Client: My target is a TIGR03618 family F420-dependent PPOX class oxidoreductase from Actinomycetota: MTATFNERVRKVLDAPNLALVATVDSSGAPCVQPTWFDTDGDTLRINTQEGRAWPERVRRDARVSICVVNATETTEYVEVRGRVIEETREGGLEHIDTLSRKYLGIDYPHHYEGEERTVFRIKPDKVIYVNLLEAIPGVPPVSER

My starting minibinder is: MSDDSIFSDRLSPRAKRALEELFERGRYSRLFSADPFAGAALEPLLKTEAGRRRAANILVDYLIDEDGPEAFERFVEALARPR

In silico complex, binder last:
Amino acid sequence: MTATFNERVRKVLDAPNLALVATVDSSGAPCVQPTWFDTDGDTLRINTQEGRAWPERVRRDARVSICVVNATETTEYVEVRGRVIEETREGGLEHIDTLSRKYLGIDYPHHYEGEERTVFRIKPDKVIYVNLLEAIPGVPPVSER
Amino acid sequence: MSDDSIFSDRLSPRAKRALEELFERGRYSRLFSADPFAGAALEPLLKTEAGRRRAANILVDYLIDEDGPEAFERFVEALARPR
Repeated sequence: MTATFNERVRKVLDAPNLALVATVDSSGAPCVQPTWFDTDGDTLRINTQEGRAWPERVRRDARVSICVVNATETTEYVEVRGRVIEETREGGLEHIDTLSRKYLGIDYPHHYEGEERTVFRIKPDKVIYVNLLEAIPGVPPVSER
Repeated sequence: MSDDSIFSDRLSPRAKRALEELFERGRYSRLFSADPFAGAALEPLLKTEAGRRRAANILVDYLIDEDGPEAFERFVEALARPR
């Protein structure tokens, strides 16, 4: 069963916070990069141009871990442990535009003729929500200090 | 050799030629599309030819570091293929 996203988790994931996406290379070593992402129901989606190295890593080993820190309150973050369950080129160009609107407020500026983009869908196995200051009375959020 | 060369000394002559062809033919969007995070960060530079070349050098070094030199060379050669 897919882990579900509650409202506090969705607030962090839906804002334009970067995903730090951890993957495993062929030697078993961890790799982590920032990237754009969005949610679709209780799954996450990331988008790639074909030919980059990291898509081959997830094709070999589908396990991913994703950390999303709230950029305006860095003691609040979400960790998603999961796996890639689907990849498709269908809708890939529309999806990168959706991501671009989330992060830049405009459609993706780098489309080109013959472009092919792949969407990876990530099923969460475990969702961890952290907000270290939520329960401390009188302590303002980091963004207000 | 001219610093106008887009291309990191970390690349083979073949990969450098592929990148020069992309820019000569106006197909630089193929390169800047490679990483949405990095492409977005470099967008302010892309308004002029000089800016695009500077951004390309930055992006090439970034992609070599992230993907490794061999994977990046295969990637850019694929981008340069006609049709």

What does the site look like?

Consultant: It is mostly loops. The binder's second helix meets the target's Gln49, Tyr108, His110, Tyr112 and Arg117. Its third helix covers hydrophobic target residues, including Trp36, Ile96 and Leu104, while its Asp35 and Asp67 form salt bridges with the target's Arg52. All the structures and binding effects here come from prediction, not laboratory measurement.

Client: Would Ala34Leu be considered affinity-maturing?

Consultant: No, it is predicted to erode affinity. In the binder's second helix, Ala34 makes backbone hydrogen bonds to the target's Gln49 and Arg52. Leucine keeps only the latter, and binder Arg30 also loses its bond to Gln49. The longer side chain may displace the backbone.

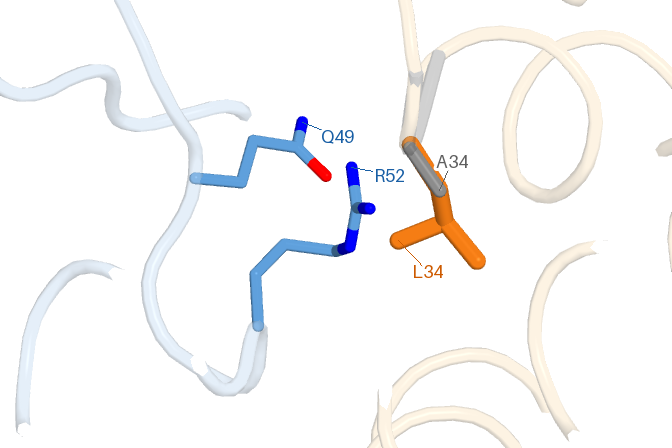
Ala34Leu beside target Gln49 and Arg52, with the old side chain gray, the new one orange and target residues blue. Throughout, dashed lines are the polar contacts of just the one model drawn; some don't hold up in repeat predictions, and the text doesn't count them.

Client: Should I expect better or worse binding from Arg30Lys, Ala40Gln and Phe75Asp together?

Consultant: Worse; predicted binding drops. Lys30 preserves arginine's contacts, and Gln40 adds a hydrogen bond to the target's Trp36. In the fifth helix, however, Phe75 lies against target Gln49, Gly51 and Arg52, whereas aspartate reaches only Gly51. That lost coverage may contribute.

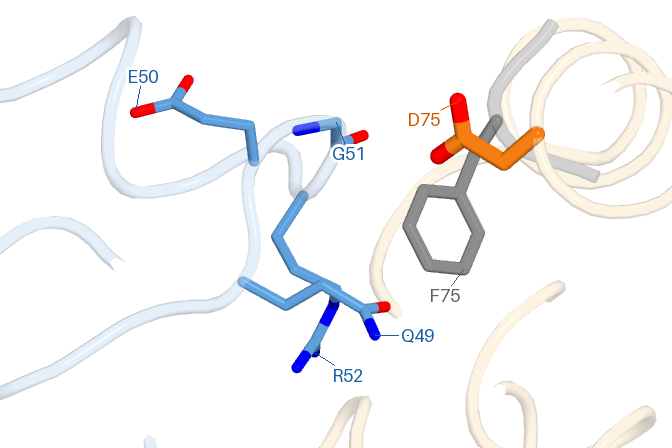
Phe75Asp with target Gln49, Glu50, Gly51 and Arg52.

Client: Does the candidate with Phe32Ser, Ser33Tyr and Asp67Gln enhance binding?

Consultant: No, predicted binding falls sharply, and no reliable bound arrangement emerges. The replacements remove a ring resting on the target's His110, a serine hydrogen-bonded to its His110 and Arg117, and a charge paired with its Arg52. Any of these could matter.

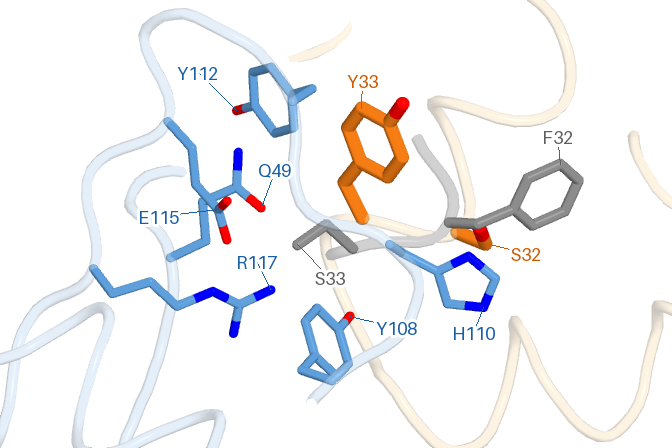
Ser33Tyr and Phe32Ser near target Tyr108, His110, Tyr112 and Arg117.

Client: What's the verdict on Ser33Gly, Leu46Met and Leu79Ile?

Consultant: Neutral, with predicted binding about level. Gly33 loses serine's side-chain contacts but keeps backbone bonds to the target's Tyr108 and Arg117. Met46 sits more firmly against target His110, and Ile79 stays peripheral. The hydroxyl at 33 may be dispensable, unless methionine compensates.

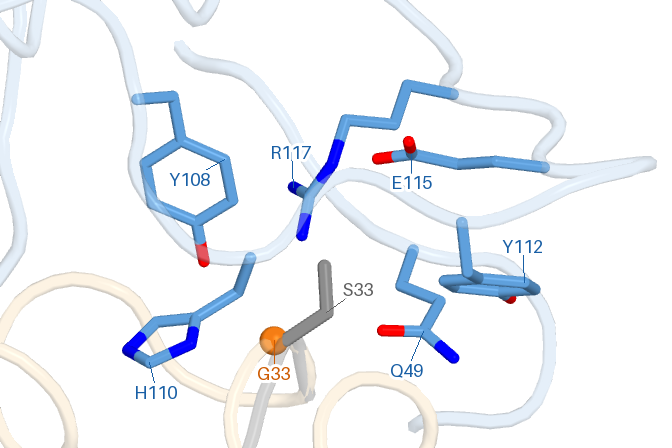
Ser33Gly with target Tyr108, His110, Tyr112 and Arg117.

Client: Are Arg30Lys and Gly39Ala predicted to strengthen or weaken binding?

Consultant: Neither; predicted binding stays about the same. Lysine, also long and positive, retains the backbone bond to the target's Gln49 and the contact with its Tyr112. Ala39, like glycine, only grazes target His110. Binder Ala40 slips off target Trp36 without evident cost.

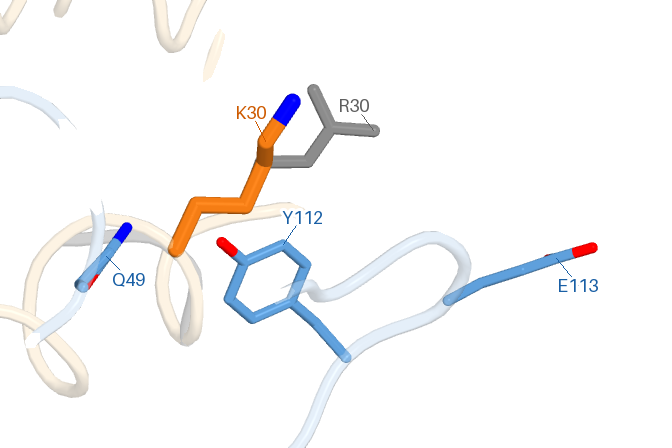
Arg30Lys with target Gln49, Tyr112 and Glu113.

Client: Would Asp67Asn with Phe75Ala mature affinity?

Consultant: No, predicted affinity erodes severely, and the binder's placement becomes uncertain. Asparagine resembles aspartate in shape but cannot form the fourth helix's salt bridge to the target's Arg52. Alanine removes the ring beside that same arginine, so the two losses may compound.

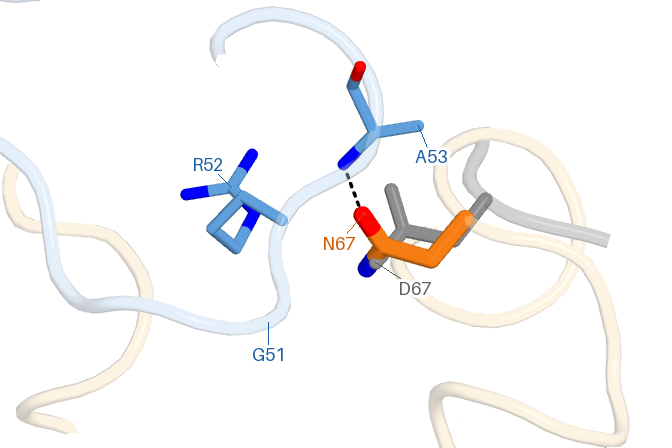
Asp67Asn with target Gly51, Arg52 and Ala53.

Client: I'm deciding whether to order Phe75Lys. Does it bind better or worse than the incumbent?

Consultant: Better; predicted binding improves. Lysine trades the ring's contacts for hydrogen bonds to the target's Gln49 and the backbone of its Glu50. A long, flexible donor seems to suit this polar loop, even though binder Ala34 loses its bond to Gln49. This candidate becomes the incumbent.

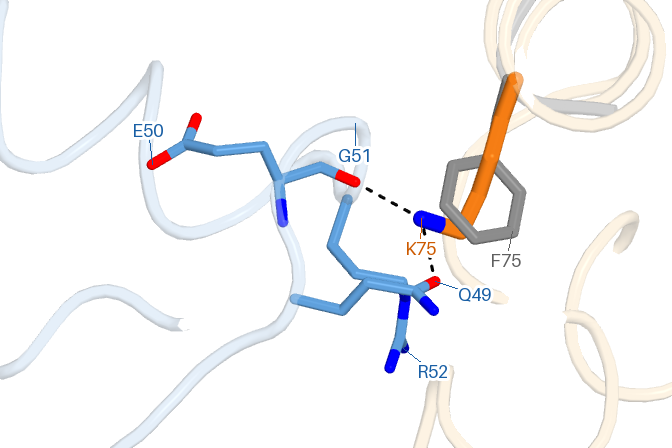
Phe75Lys with target Gln49, Glu50, Gly51 and Arg52.

Client: Do Ser29Arg, Ser33Asn and Leu63Tyr enhance binding?

Consultant: No, they greatly reduce it in the model. Arg29 hydrogen-bonds to the target's Pro109 and His110, Asn33 adds bonds to its Gln49 and Glu115, and Tyr63 meets its Arg52 as leucine does. Binder Arg30 loses its bond to Gln49, but the contacts hardly explain so large a drop. Extra hydrogen bonds guarantee nothing.

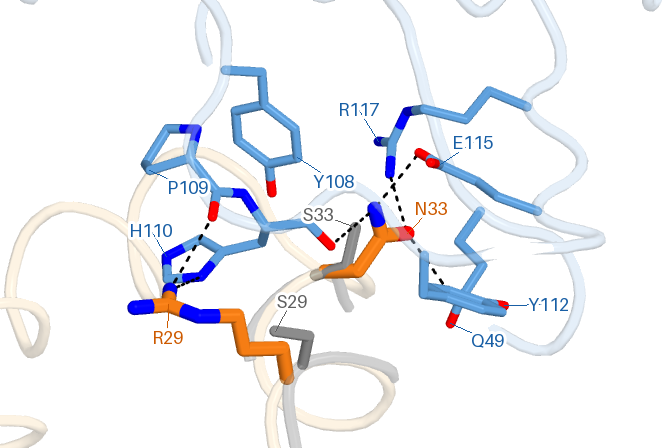
Ser33Asn and Ser29Arg near target Gln49, Pro109, His110, Glu115 and Arg117.

Client: And the verdict on Ser33Tyr alone?

Consultant: Strongly unfavourable, with much weaker predicted binding. Tyrosine engages the target's His110 but loses serine's side-chain bonds to its Tyr108 and Arg117. Binder Arg30 and Pro36 lose contacts too. Since glycine is tolerated in an earlier candidate, crowding is a likelier cause than the missing bonds.

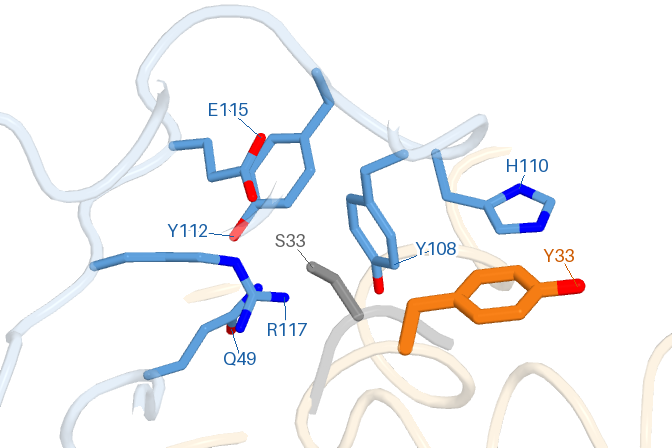
Ser33Tyr with target Tyr108, His110, Tyr112 and Arg117.

Client: Would Phe32Asn, Gly39Asn and Lys75Ser strengthen or weaken binding?

Consultant: They are predicted to weaken it greatly. Both asparagines lie against the target's His110, but serine seems too short for lysine's bonds to its Gln49 and Glu50. The third helix also loses contacts with target Ile96 and Trp36. The blame cannot be assigned to one replacement.

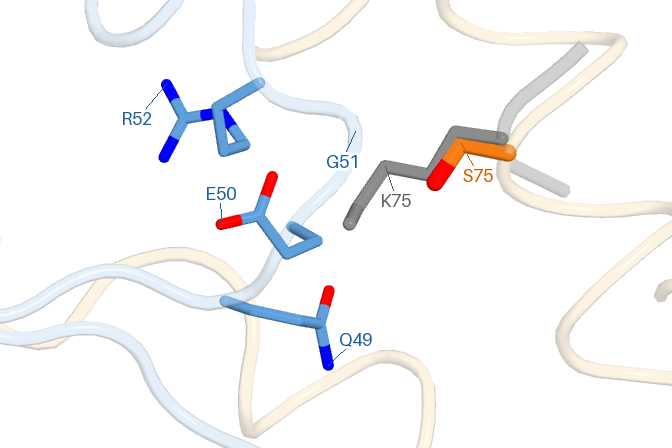
Lys75Ser with target Gln49, Glu50 and Gly51.

Client: Is Leu46His an affinity-maturing change?

Consultant: No, predicted affinity stays flat. Either side chain at this third-helix position only brushes the target's His110, so there is probably little to gain or lose.

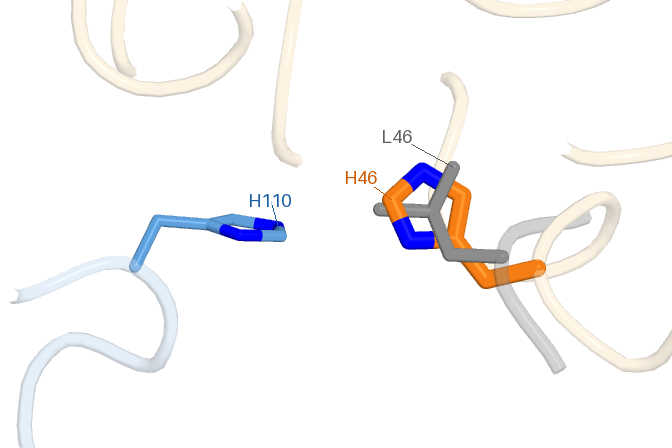
Leu46His beside target His110.

Client: If I order Phe32Gln, Ser33Asp and Ala71Gly together, is binding better or worse?

Consultant: Far worse by prediction, with no dependable docking. Aspartate brings extra size and charge to serine's close quarters, perhaps unwelcome near the target's Glu115. Gln32 removes the ring against target His110, and Gly71 may loosen the fifth helix. These explanations remain guesses.

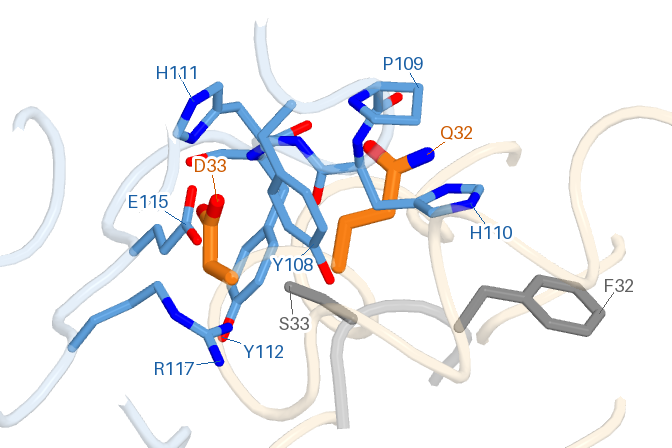
Ser33Asp and Phe32Gln, laid onto the earlier design's pose, near target Tyr108, His110, Glu115 and Arg117.

Client: Does Ser33Ile with Asp67Gln enhance binding?

Consultant: No, modelled binding drops steeply, and again the complex is uncertain. Isoleucine puts a branched side chain in serine's place, and glutamine removes the charge facing the target's Arg52. Crowding and the lost salt bridge are both plausible causes.

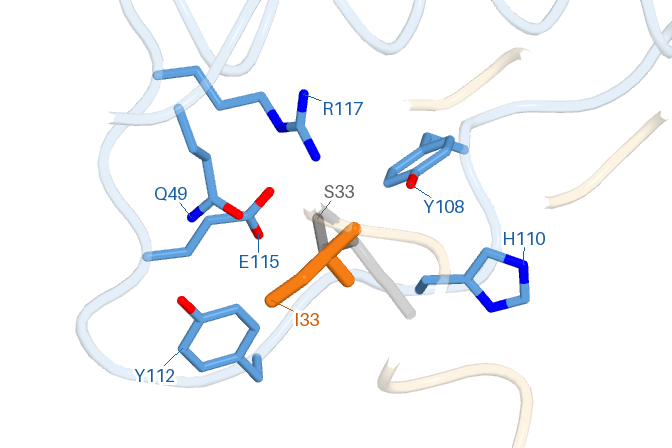
Ser33Ile with target Tyr108, His110, Tyr112 and Arg117.

Client: What about Arg30Tyr?

Consultant: Unfavourable, with weaker predicted binding. Tyrosine keeps the backbone bond to the target's Gln49 and the contact with its Tyr112. But binder Lys75 loses its bond to Gln49, and Ser33 its bond to target Tyr108, despite new contacts there. The rigid ring may disturb neighbours that arginine or lysine accommodates.

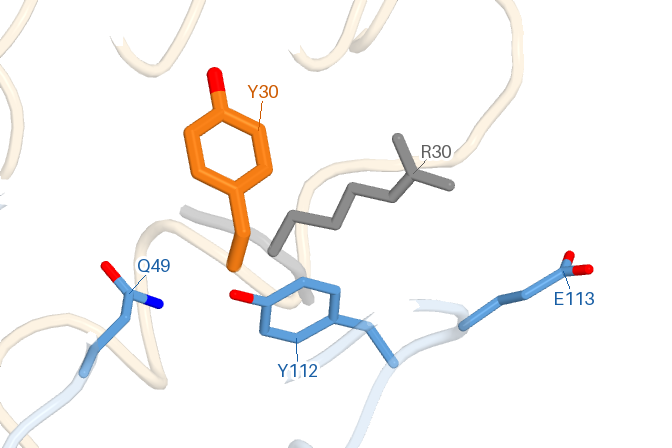
Arg30Tyr with target Gln49, Tyr112 and Glu113.

Client: Are Ser33Ala, Ala34Val and Glu66Gln predicted to strengthen or weaken binding?

Consultant: To strengthen it. Ala33 gives up serine's side-chain bonds, nestles against the target's Tyr108 and Tyr112, and keeps the backbone bond to its Arg117. Val34 retains the backbone bond to target Arg52 and adds side-chain contact, which leucine there lacks. Gln66, like glutamate, is marginal. Compact nonpolar contacts may explain the gain, though no replacement is isolated. All three enter the incumbent.

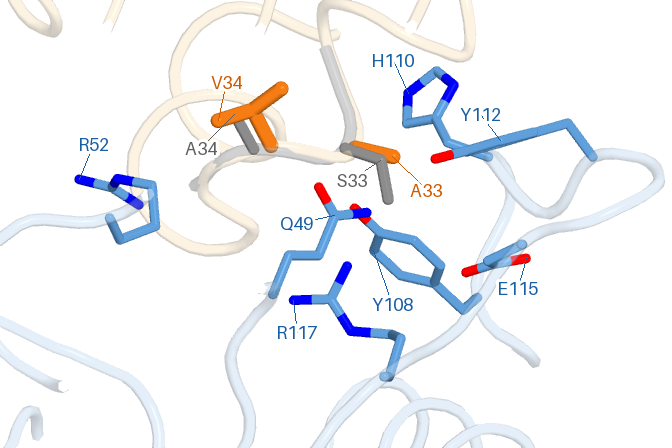
Ser33Ala and Ala34Val near target Arg52, Tyr108, Tyr112 and Arg117.

Client: Would Phe32Asn by itself mature affinity?

Consultant: No, computed affinity is about unchanged. Asparagine rests against the target's His110 as phenylalanine does, although binder Ser29 loses a hydrogen bond to that histidine. An aromatic ring appears unnecessary at 32.

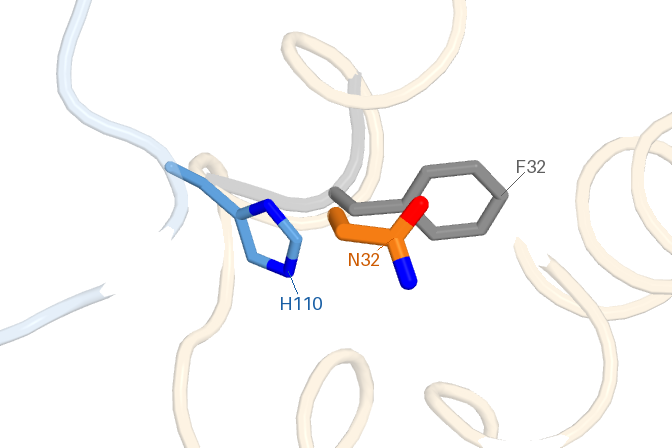
Phe32Asn beside target His110.

Client: I'm considering Phe32Leu with Pro82Ala. Better or worse than the incumbent?

Consultant: Better; binding is expected to improve. Leucine maintains contact with the target's His110. Binder Ser29 loses its bond there, but Ala33 gains a backbone bond to target Gln49, suggesting the helix settles differently. Position 82, in the binder's tail, has no lasting target contact with either residue, though an indirect effect is possible. Both replacements are carried forward.

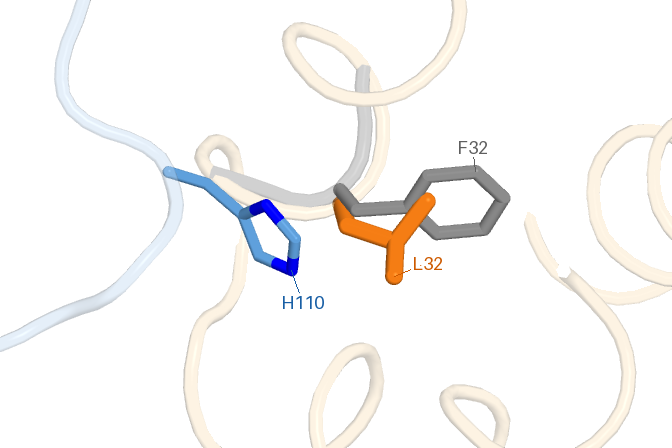
Phe32Leu beside target His110.

Client: Does Pro36Ile enhance binding?

Consultant: No, it reduces predicted binding substantially. At the start of the third helix, Pro36 fits among the target's Trp36, Ile96, Tyr108 and Arg117. Isoleucine keeps only Trp36 and Ile96, and binder Ala33 loses its bond to target Gln49. Proline's compact ring probably both fills this hollow and sets the backbone shape.

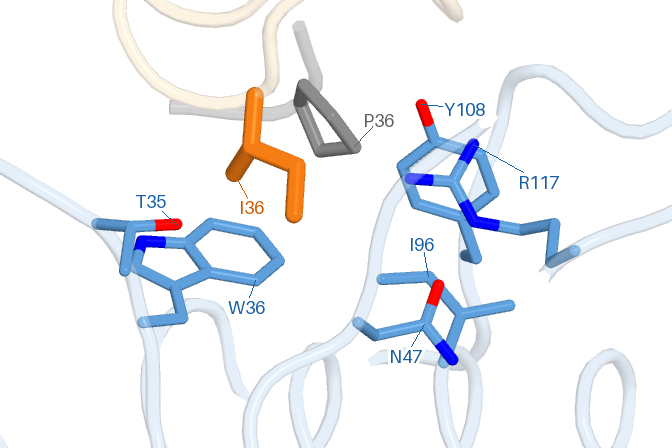
Pro36Ile with target Trp36, Ile96, Tyr108 and Arg117.

Client: Which design comes out best overall?

Consultant: The one carrying Phe32Leu, Ser33Ala, Ala34Val, Glu66Gln, Phe75Lys and Pro82Ala. It is predicted to bind far better than the starting design, with a confidently modelled interface. Its sequence is: MSDDSIFSDRLSPRAKRALEELFERGRYSRLLAVDPFAGAALEPLLKTEAGRRRAANILVDYLIDQDGPEAFERKVEALARAR

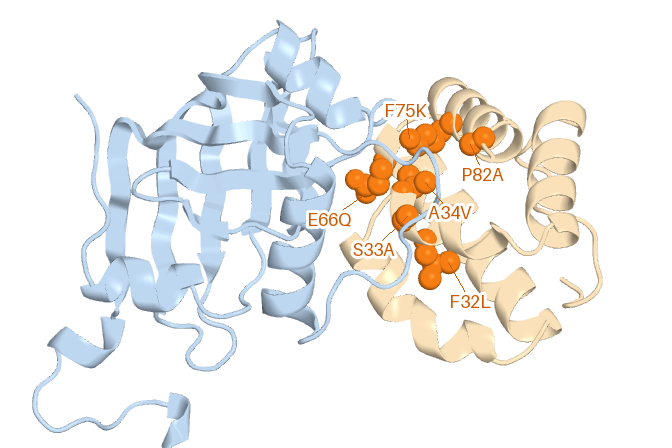
The final complex, with the target pale blue, the binder pale orange and side chains that differ from the start as orange spheres.

Client: So what does this target want from a binder?

Consultant: The predictions favour a close-fitting stretch from binder positions 33 to 37. Keep 33 small, as alanine is, with its backbone bonded to the target's Gln49 and Arg117. Use a compact residue such as valine at 34, and keep proline at 36. Phe37 and Ala40, both retained, cover the target's hydrophobic Leu18, Pro34, Trp36 and Leu104.

Around that core, they favour a long hydrogen-bond donor, lysine, at 75 for the target's Gln49 and Glu50, and arginine or lysine at 30. The best design also keeps Asp35 and Asp67 paired with target Arg52, although neither is changed on its own. Position 32 is more forgiving, with leucine in the best design, and 46 seems to matter little.

The predictions argue against anything larger than serine at 33, leucine at 34, isoleucine at 36 and tyrosine at 30. Short side chains at 75 and neutral ones at 67 also look risky, though that evidence comes only from combined replacements.